Antibody recognition of a Bradyrhizobium DUF2635 protein

The target is a DUF2635 domain-containing protein from an unclassified Bradyrhizobium.

Target sequence: MKNVFVKPARDADGNPMLVRDPQTMTPLDPAGEWKPLSQFWSRRLRDADVIEAAASPATVIAPPASPAQPLG

Starting antibody Fv, with heavy (HC) and light (LC) chains each numbered sequentially: VH: EVQLVESGGGVVQPGRSLRLSCAASGFTFSNNEMHWVRQAPGRGLEWVAVIYPLGGIIHYVDSVKGRFTISRDNSKNTLYLQMNSLRAEDTAVYFCASFIRLGGILEEYWGQGTLVTVSS VL: DIQMTQSPSSLSASVGDRVTITCRASQSISDDLNWYQQKPGKAPNLLIFAADSLQSGVPSRFSGSGSGTEFTLTISSLQPEDFAAYYCLQDNSYPYTFGQGTRLEIK

This is the structural model for those sequences.
């Protein structure tokens, strides 16, 4: 199954639409995530609830962004 | 308002090539997958191809694989269909189409079609 | 490929009649079935999507039903402007496939 990098489409006010992954129950990250091209995600793309985007190093969610790090 | 306008149809001999265009306006073209659908004169509808928003994922009906190439230029809001090695059975009106969401309302839009006639 | 078999191929009916057109899929397509109307010389016009959802602007005399492999389009009270060809389309799996069409003549 092919994977696609997608992010939420923007509403009329420019805010990211809320799109939840049915497997994880979490909202799609506005910066984008890799998702399998399943029936669910294929339909979100067709209906423009999500958009296909180019993945970049800045859009990869790094695990070490720990909440235990204070601003310093 | 959303508009899809096809062009590039014409009369050509078998074995020749044509390039169709579909000019899009009234929506963010790069957000949408785009489809070609054709209809032979007096006949039913046939889905031909799809291209995903960034152009990396493409599907075709088997009868055109290896001969037709769907592509898009998101900077020009234009969808293309390059048709090589044309056959008489490719004679049809070709439509571009897409589901487009505006203000939360999902609607399907079609162009008016462009006629391709392949005859010797 | 998923074959869509549409019946009848043609139909004559009078203004005010109830008309039913059937579409059968060669395998389950869940509710991924659309119905289109097409008048001569024009692009198809979406009537029903997702088997039973009425497209905006489409008269309420049109309705759709079914899931899995059997689907119907119903026109509850036929009007003169309903003279057209009608097509089902499955958009469950590539390649998308249309039924062969039903020509509706108003008498």
């Amino acid at each position: 199954m092919k994977n696609v990098f997608v992010k939420p489409a923007r509403d009329a006010d420019g805010n990211p639409m809320l799109v939840r992954d049915p497997q994880t129950m979490t909202p799609l990250d506005p910066a984008g995530e890799w998702k399998p091209l399943s029936q669910f995600w294929s339909r979100r793309l067709r209906d423009a609830d999500v958009i296909e985007a180019a993945a970049s190093p800045a859009t990869v969610i790094a695990p070490p962004a720990s909440p235990a790090q204070p601003l310093g | 308002e959303v508009q899809l306008v096809e062009s590039g149809g014409g009369v050509v001999q078998p074995g020749r090539s044509l390039r169709l265009s579909c000019a899009a306006s009234g929506f963010t073209f790069s957000n949408n997958e785009m489809h070609w659908v054709r209809q032979a004169p007096g006949r039913g509808l046939e889905w031909v191809a799809v291209i995903y928003p960034l152009g990396g994922i493409i599907h075709y009906v088997d009868s055109v694989k290896g001969r037709f190439t769907i592509s898009r230029d998101n900077s020009k809001n234009t969808l293309y269909l390059q048709m090589n090695s044309l056959r008489a059975e490719d004679t049809a009106v070709y439509f571009c189409a897409s589901f487009i969401r505006l203000g939360g309302i999902l609607e399907e839009y079609w162009g008016q079609g462009t006629l391709v006639t392949v005859s010797s | 490929d998923i074959q869509m078999t549409q019946s009848p191929s043609s139909l004559s009916a009078s203004v005010g009649d109830r008309v039913t057109i059937t579409c059968r899929a060669s395998q389950s397509i869940s509710d991924d079935l659309n119905w289109y109307q097409q008048k001569p010389g024009k692009a198809p016009n979406l009537l029903i999507f997702a088997a039973d959802s009425l497209q905006s602007g489409v008269p309420s005399r049109f309705s759709g039903s079914g899931s899995g492999t059997e689907f119907t389009l119903t026109i509850s009270s036929l009007q003169p402007e309903d003279f057209a060809a009608y097509y089902c389309l499955q958009d469950n799996s590539y390649p998308y496939t249309f039924g062969q069409g039903t020509r509706l003549e108003i008498k």

Nothing here has been tested at the bench: the structures and all effects on binding are computed.

The first mutant is LC Y96D, which replaces a tyrosine that only grazes target R46. Predicted affinity is higher. The aspartate forms a salt bridge with R46, and nearby LC D91 gains a backbone hydrogen bond to the same arginine. LC Y94 now packs against R46, while HC F99 draws away from it. A carboxylate probably complements the positive guanidinium group better than a marginally placed ring does. This mutant becomes the parent sequence.

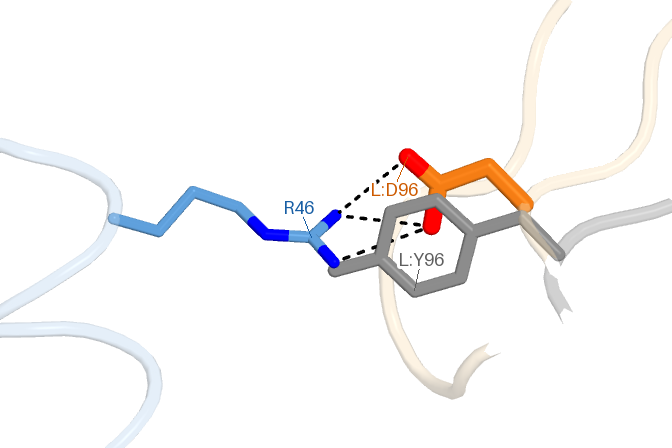
LC Y96D beside target R46, with the old side chain gray, the new one orange and the target blue. Here and below, any dashes link polar atoms that lie close in one sampled model; only those that persist from model to model count as bonds in the text.

HC L106I alters a leucine that rests against target D47. The mutation is expected to hurt binding badly, and no reliable complex is predicted. Isoleucine branches closer to the backbone and may fit poorly among its present neighbors, but the contacts do not explain so large an effect.

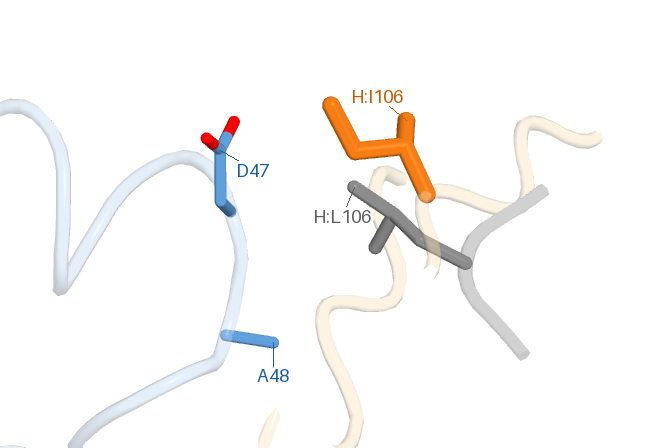
HC L106I overlaid on the parent complex, with target D47 and A48.

LC Y94E replaces a tyrosine that both packs on target R46 and hydrogen-bonds to it. Predicted affinity is far lower, and the antibody's placement becomes uncertain. Although glutamate could in principle pair with arginine, it gives up the broad ring surface and adds negative charge close to LC D91 and D96.

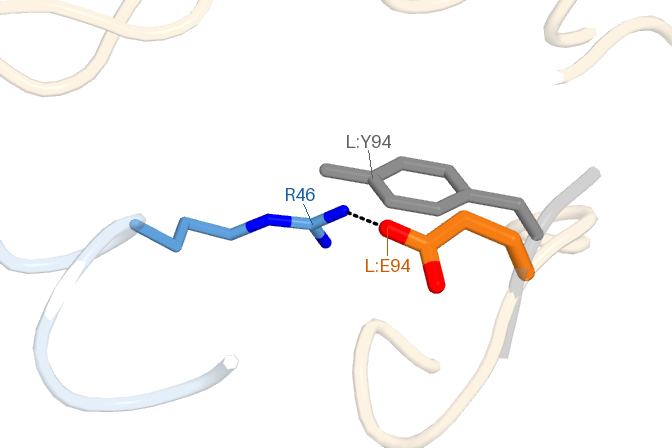
LC Y94E next to target R46.

In HC R101Q, the original arginine lies against target M17 and A48, hydrogen-bonds to the backbone of D47 and A48, and forms a salt bridge with D49. Binding is expected to suffer greatly, with no dependable model of the complex. Glutamine is shorter and neutral, so it probably cannot span these partners or balance the charge of D49.

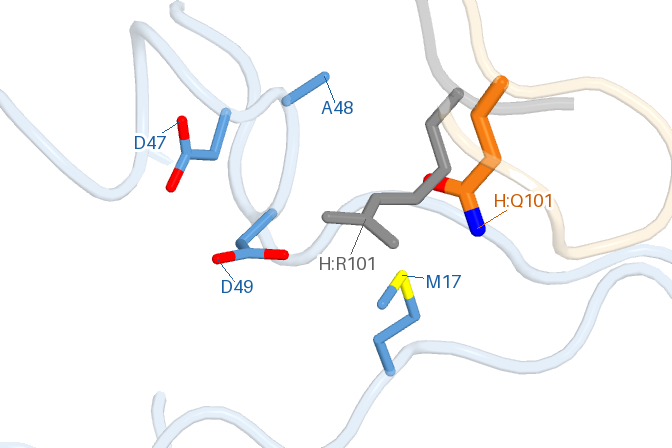
HC R101Q superimposed on the parent complex, with target M17, D47, A48 and D49.

HC F99Y adds a hydroxyl to a ring that now makes only glancing contact with target R46. Predicted affinity falls sharply, and no convincing bound arrangement emerges. The longer rigid side chain may be hard to accommodate, though that weak original contact offers little explanation.

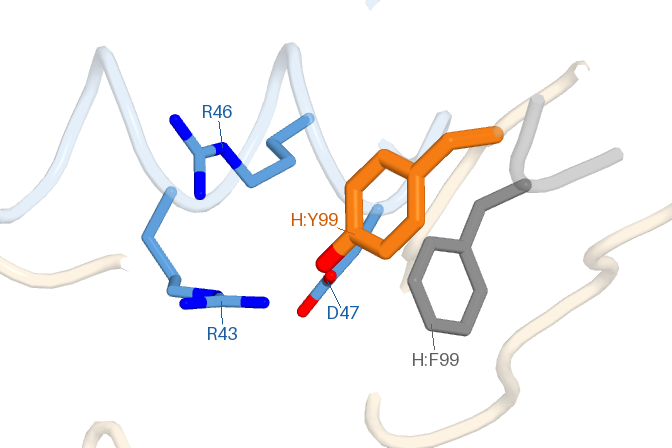
HC F99Y laid onto the parent complex, near target R43, R46 and D47.

LC Y94W puts a larger aromatic group in place of the tyrosine that packs and hydrogen-bonds with target R46. This is expected to hurt severely, and the binding mode is left unresolved. Taken with the glutamate mutant, the result suggests that the site depends on tyrosine's particular combination of ring size and hydroxyl position.

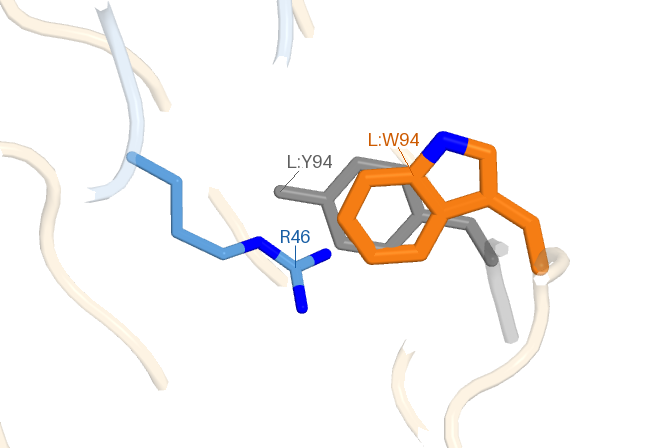
LC Y94W overlaid on the parent complex at target R46.

HC L54G removes a side chain that packs against target E52 and A53, at a position whose backbone also hydrogen-bonds to E52. Predicted affinity is much lower, and the complex cannot be modelled with confidence. Glycine could still make the backbone bond, but it offers no side chain for packing and may loosen the loop that presents that bond.

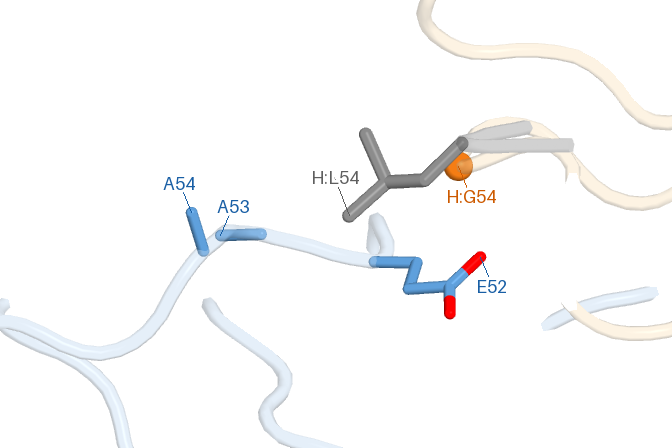
HC L54G superimposed on the parent complex, with target E52, A53 and A54.

HC L54R + LC D91R changes that same leucine along with an aspartate that holds target R43 and R46 through salt bridges and backbone hydrogen bonds. The pair is expected to hurt greatly and yields no trustworthy complex. An arginine at LC 91 would face two positive target side chains, making repulsion a likely cause, but its effect cannot be separated from that of HC L54R.

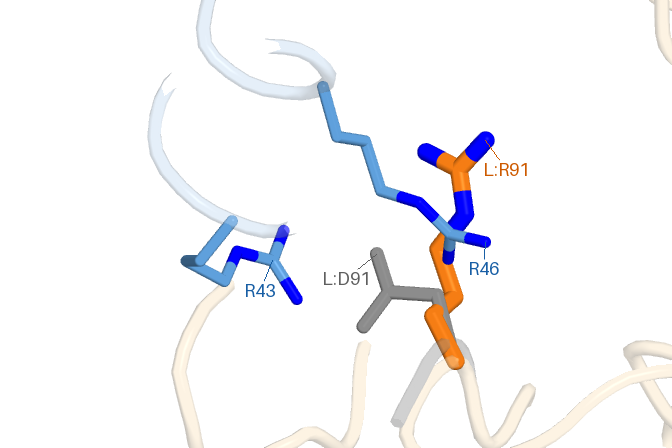
LC D91R laid onto the parent complex, with target R43 and R46.

HC Y52R + L54Y replaces the tyrosine that packs on target L37 and L45 and the leucine that packs on E52 and A53. Predicted affinity drops steeply, with no well-defined placement on the target. Arginine would bring charge to a hydrophobic patch, and tyrosine may be too bulky for the leucine's space. Either or both could be responsible.

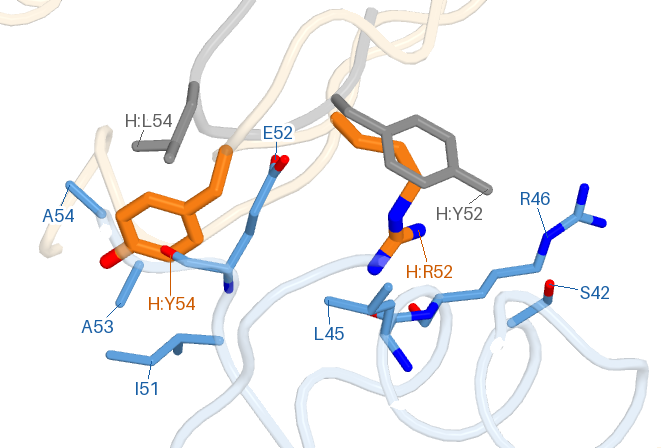
HC Y52R + L54Y overlaid on the parent complex, with target S42, L45, R46, I51, E52, A53 and A54.

LC D91W changes only the aspartate paired with target R43 and R46. The model predicts far lower affinity and gives no reliable bound structure. Tryptophan cannot form the salt bridges, and its bulk may also disturb the backbone hydrogen bonds. The aspartate appears to be a central anchor.

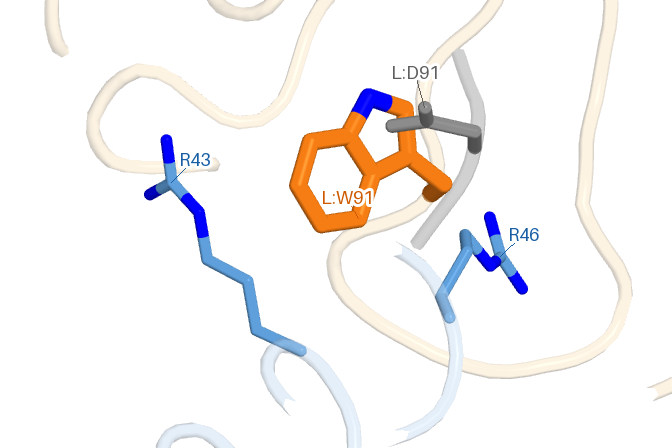
LC D91W beside target R43 and R46.

HC F99K exchanges the phenylalanine that brushes target R46 for a flexible, positively charged residue. The mutation is expected to help greatly. The lysine forms a salt bridge with target D47, which apparently outweighs its closeness to the like charge of target R43. Neither phenylalanine nor tyrosine can supply this pairing, so the position seems better suited to charge complementarity than to aromatic packing. The parent sequence now carries LC Y96D + HC F99K.

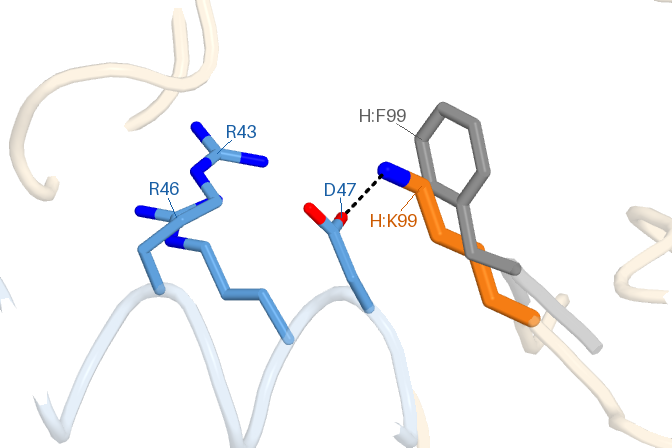
HC F99K among target R43, R46 and D47.

HC G103A adds a methyl group to a loop residue at the fringe of target D11 and A12. Predicted affinity is essentially unchanged. The alanine makes the same faint contact, suggesting room for a small side chain but little to gain from it. The parent keeps its glycine.

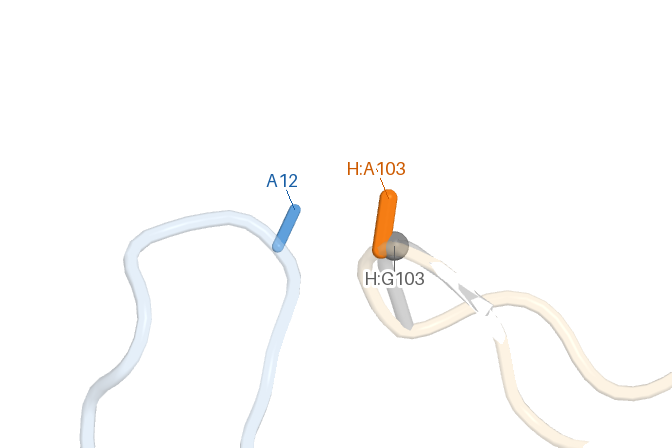
HC G103A near target A12.

HC G56D introduces a carboxylate where glycine just reaches target K2. It is expected neither to help nor to hurt appreciably. The aspartate ends up near the like charge of target E52 and forms no salt bridge with K2. Elsewhere, HC E33 loses its packing on target R46, and HC Y52 its packing on L45. The contacts do not show why these changes cost so little, and the mutation is not retained.

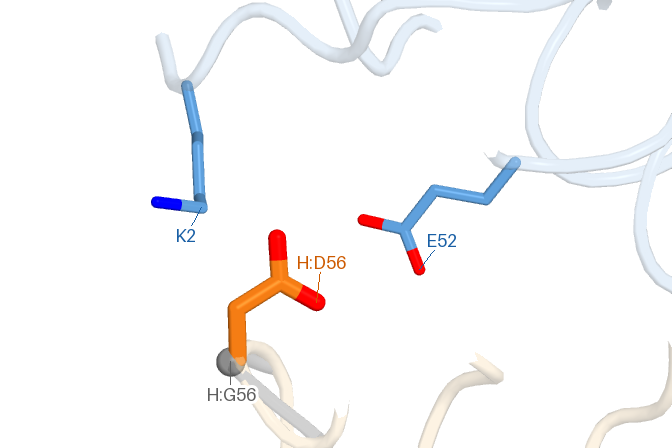
HC G56D with target K2 and E52.

HC N31S + LC D91E shortens an asparagine that packs on target I51 and lengthens the aspartate that is salt-bridged to R43 and hydrogen-bonded through backbone to R43 and R46. Predicted affinity is lower. The serine still touches I51, and the glutamate keeps the hydrogen bonds while pairing with both arginines, but it also approaches the negative charge of target D47. That repulsion may outweigh the added contacts, although the serine could share the blame.

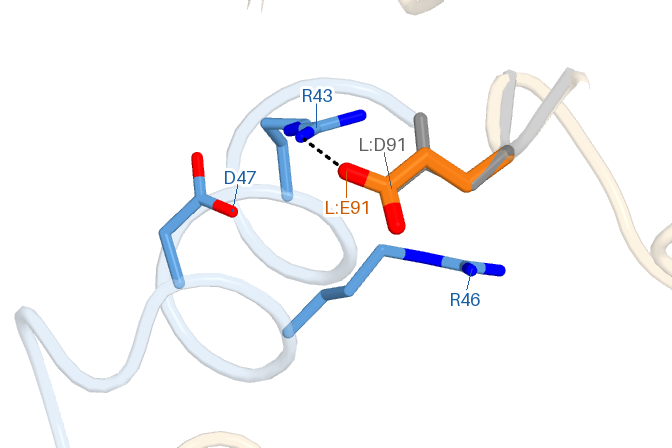
LC D91E with target R43, R46 and D47.

HC L54I substitutes an isomer for the leucine lying against target E52 and A53. The predicted affinity stays about level. Isoleucine preserves that packing and the backbone bond to E52, and it also reaches target A54. HC Y52 and G56 gain contacts with E52, but HC Y52 leaves target L37, and HC K99 trades its D47 salt bridge for a hydrogen bond to the R46 backbone. Gains and losses seem to cancel. Unlike glycine, an aliphatic side chain of leucine's size is tolerated, though the parent sequence stays as it is.

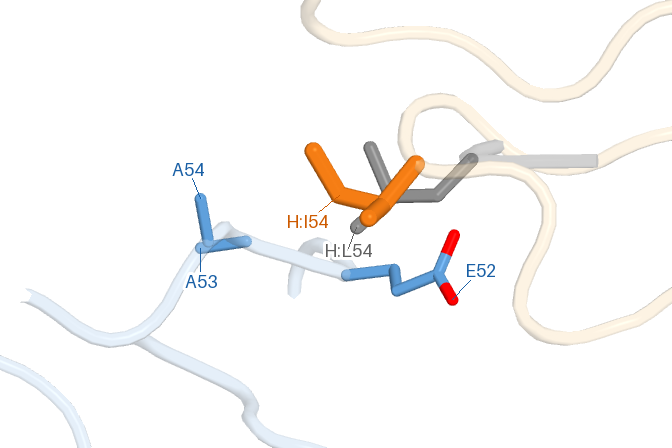
HC L54I against target E52, A53 and A54.

HC G104L places a sizable side chain on a glycine that skirts target R10, D11 and A12. This is expected to hurt. The leucine packs on D11, but a hydrophobic group is a poor partner for a carboxylate, and the loop may also need glycine's flexibility. The mutation is dropped.

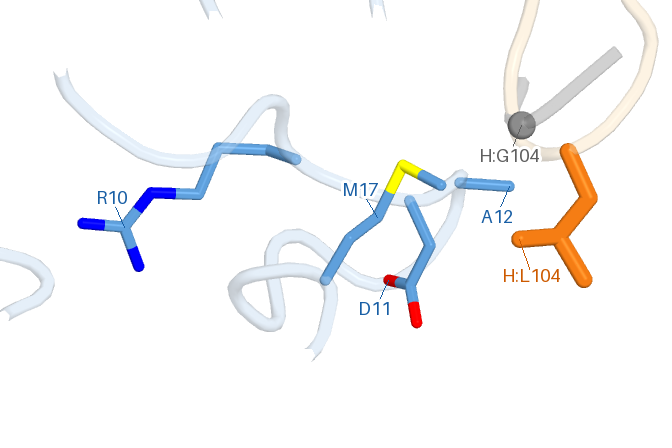
HC G104L near target R10, D11, A12 and M17.

HC E33N + L106I changes a glutamate that packs against target R46 and the leucine that rests on D47. Together they are expected to help, and both enter the parent sequence. The asparagine hydrogen-bonds to the backbone of target L45, while the isoleucine only skims D47 and A48. HC Y52 shifts its packing from target L37 to E52, HC G56 gains a backbone bond to E52, and HC R101 loses its bond to the D47 backbone and its packing on A48.

The new bond at HC 33 is a plausible source of the gain, since an amide can donate to a backbone carbonyl and a carboxylate cannot, but E33N is never tried alone. HC L106I by itself was strongly unfavorable before HC K99 was present, so its effect appears to depend on the surrounding residues.

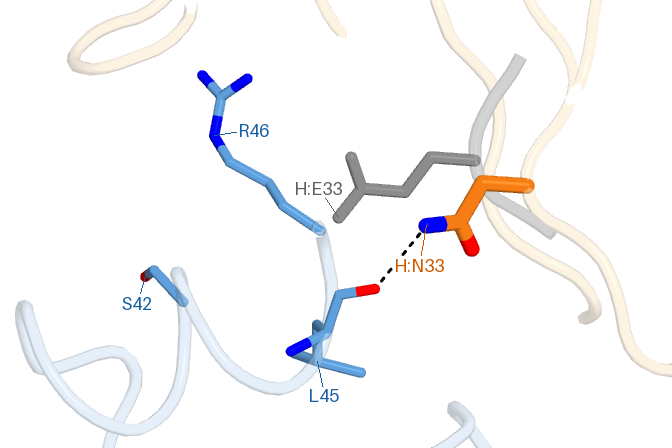
HC E33N with target S42, L45 and R46.

The best design combines LC Y96D with HC E33N + F99K + L106I. Its interface is modelled with confidence, and its predicted affinity is far higher than that of the starting antibody.

Final sequence: VH: EVQLVESGGGVVQPGRSLRLSCAASGFTFSNNNMHWVRQAPGRGLEWVAVIYPLGGIIHYVDSVKGRFTISRDNSKNTLYLQMNSLRAEDTAVYFCASKIRLGGIIEEYWGQGTLVTVSS VL: DIQMTQSPSSLSASVGDRVTITCRASQSISDDLNWYQQKPGKAPNLLIFAADSLQSGVPSRFSGSGSGTEFTLTISSLQPEDFAAYYCLQDNSYPDTFGQGTRLEIK

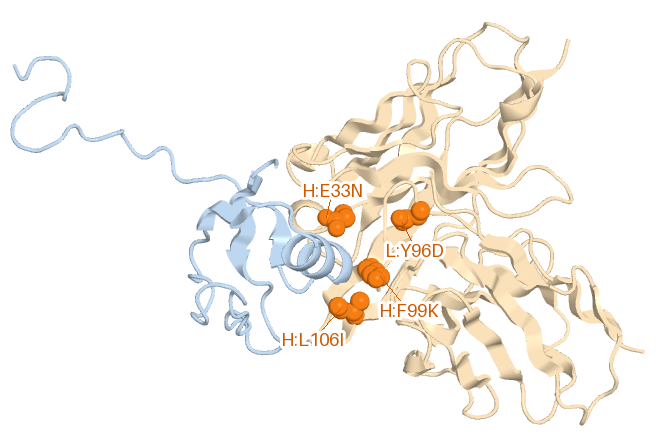
The whole final complex, with the target pale blue, the antibody pale orange and the side chains that differ from the start shown as orange spheres.

The predictions favor a binder that matches the closely spaced charges on this target. Target R43 and R46 call for acidic partners, supplied by aspartates at LC 32, 91 and 96, with tyrosine at LC 94 lying against R46. Target D47 and D49 call for long basic side chains, lysine at HC 99 and arginine at HC 101.

Beside this charged region, the favored design uses packing and backbone hydrogen bonds. Leucine or isoleucine at HC 54 covers target E52 to A54, and HC Y52 and I57 meet target L45 and L37, respectively. Asparagine at HC 33 reaches the L45 backbone and is favored in company with HC I106.

The predictions argue against replacing LC Y94, taking the charge from HC R101, stripping the side chain from HC 54, or putting bulky residues at LC 91 or HC 104. Tyrosine at HC 99 is also disfavored, while the changes tried at HC 56 and 103 bring no gain. Because opposite charges sit so close together on the target, a side chain's reach is likely to matter along with its sign.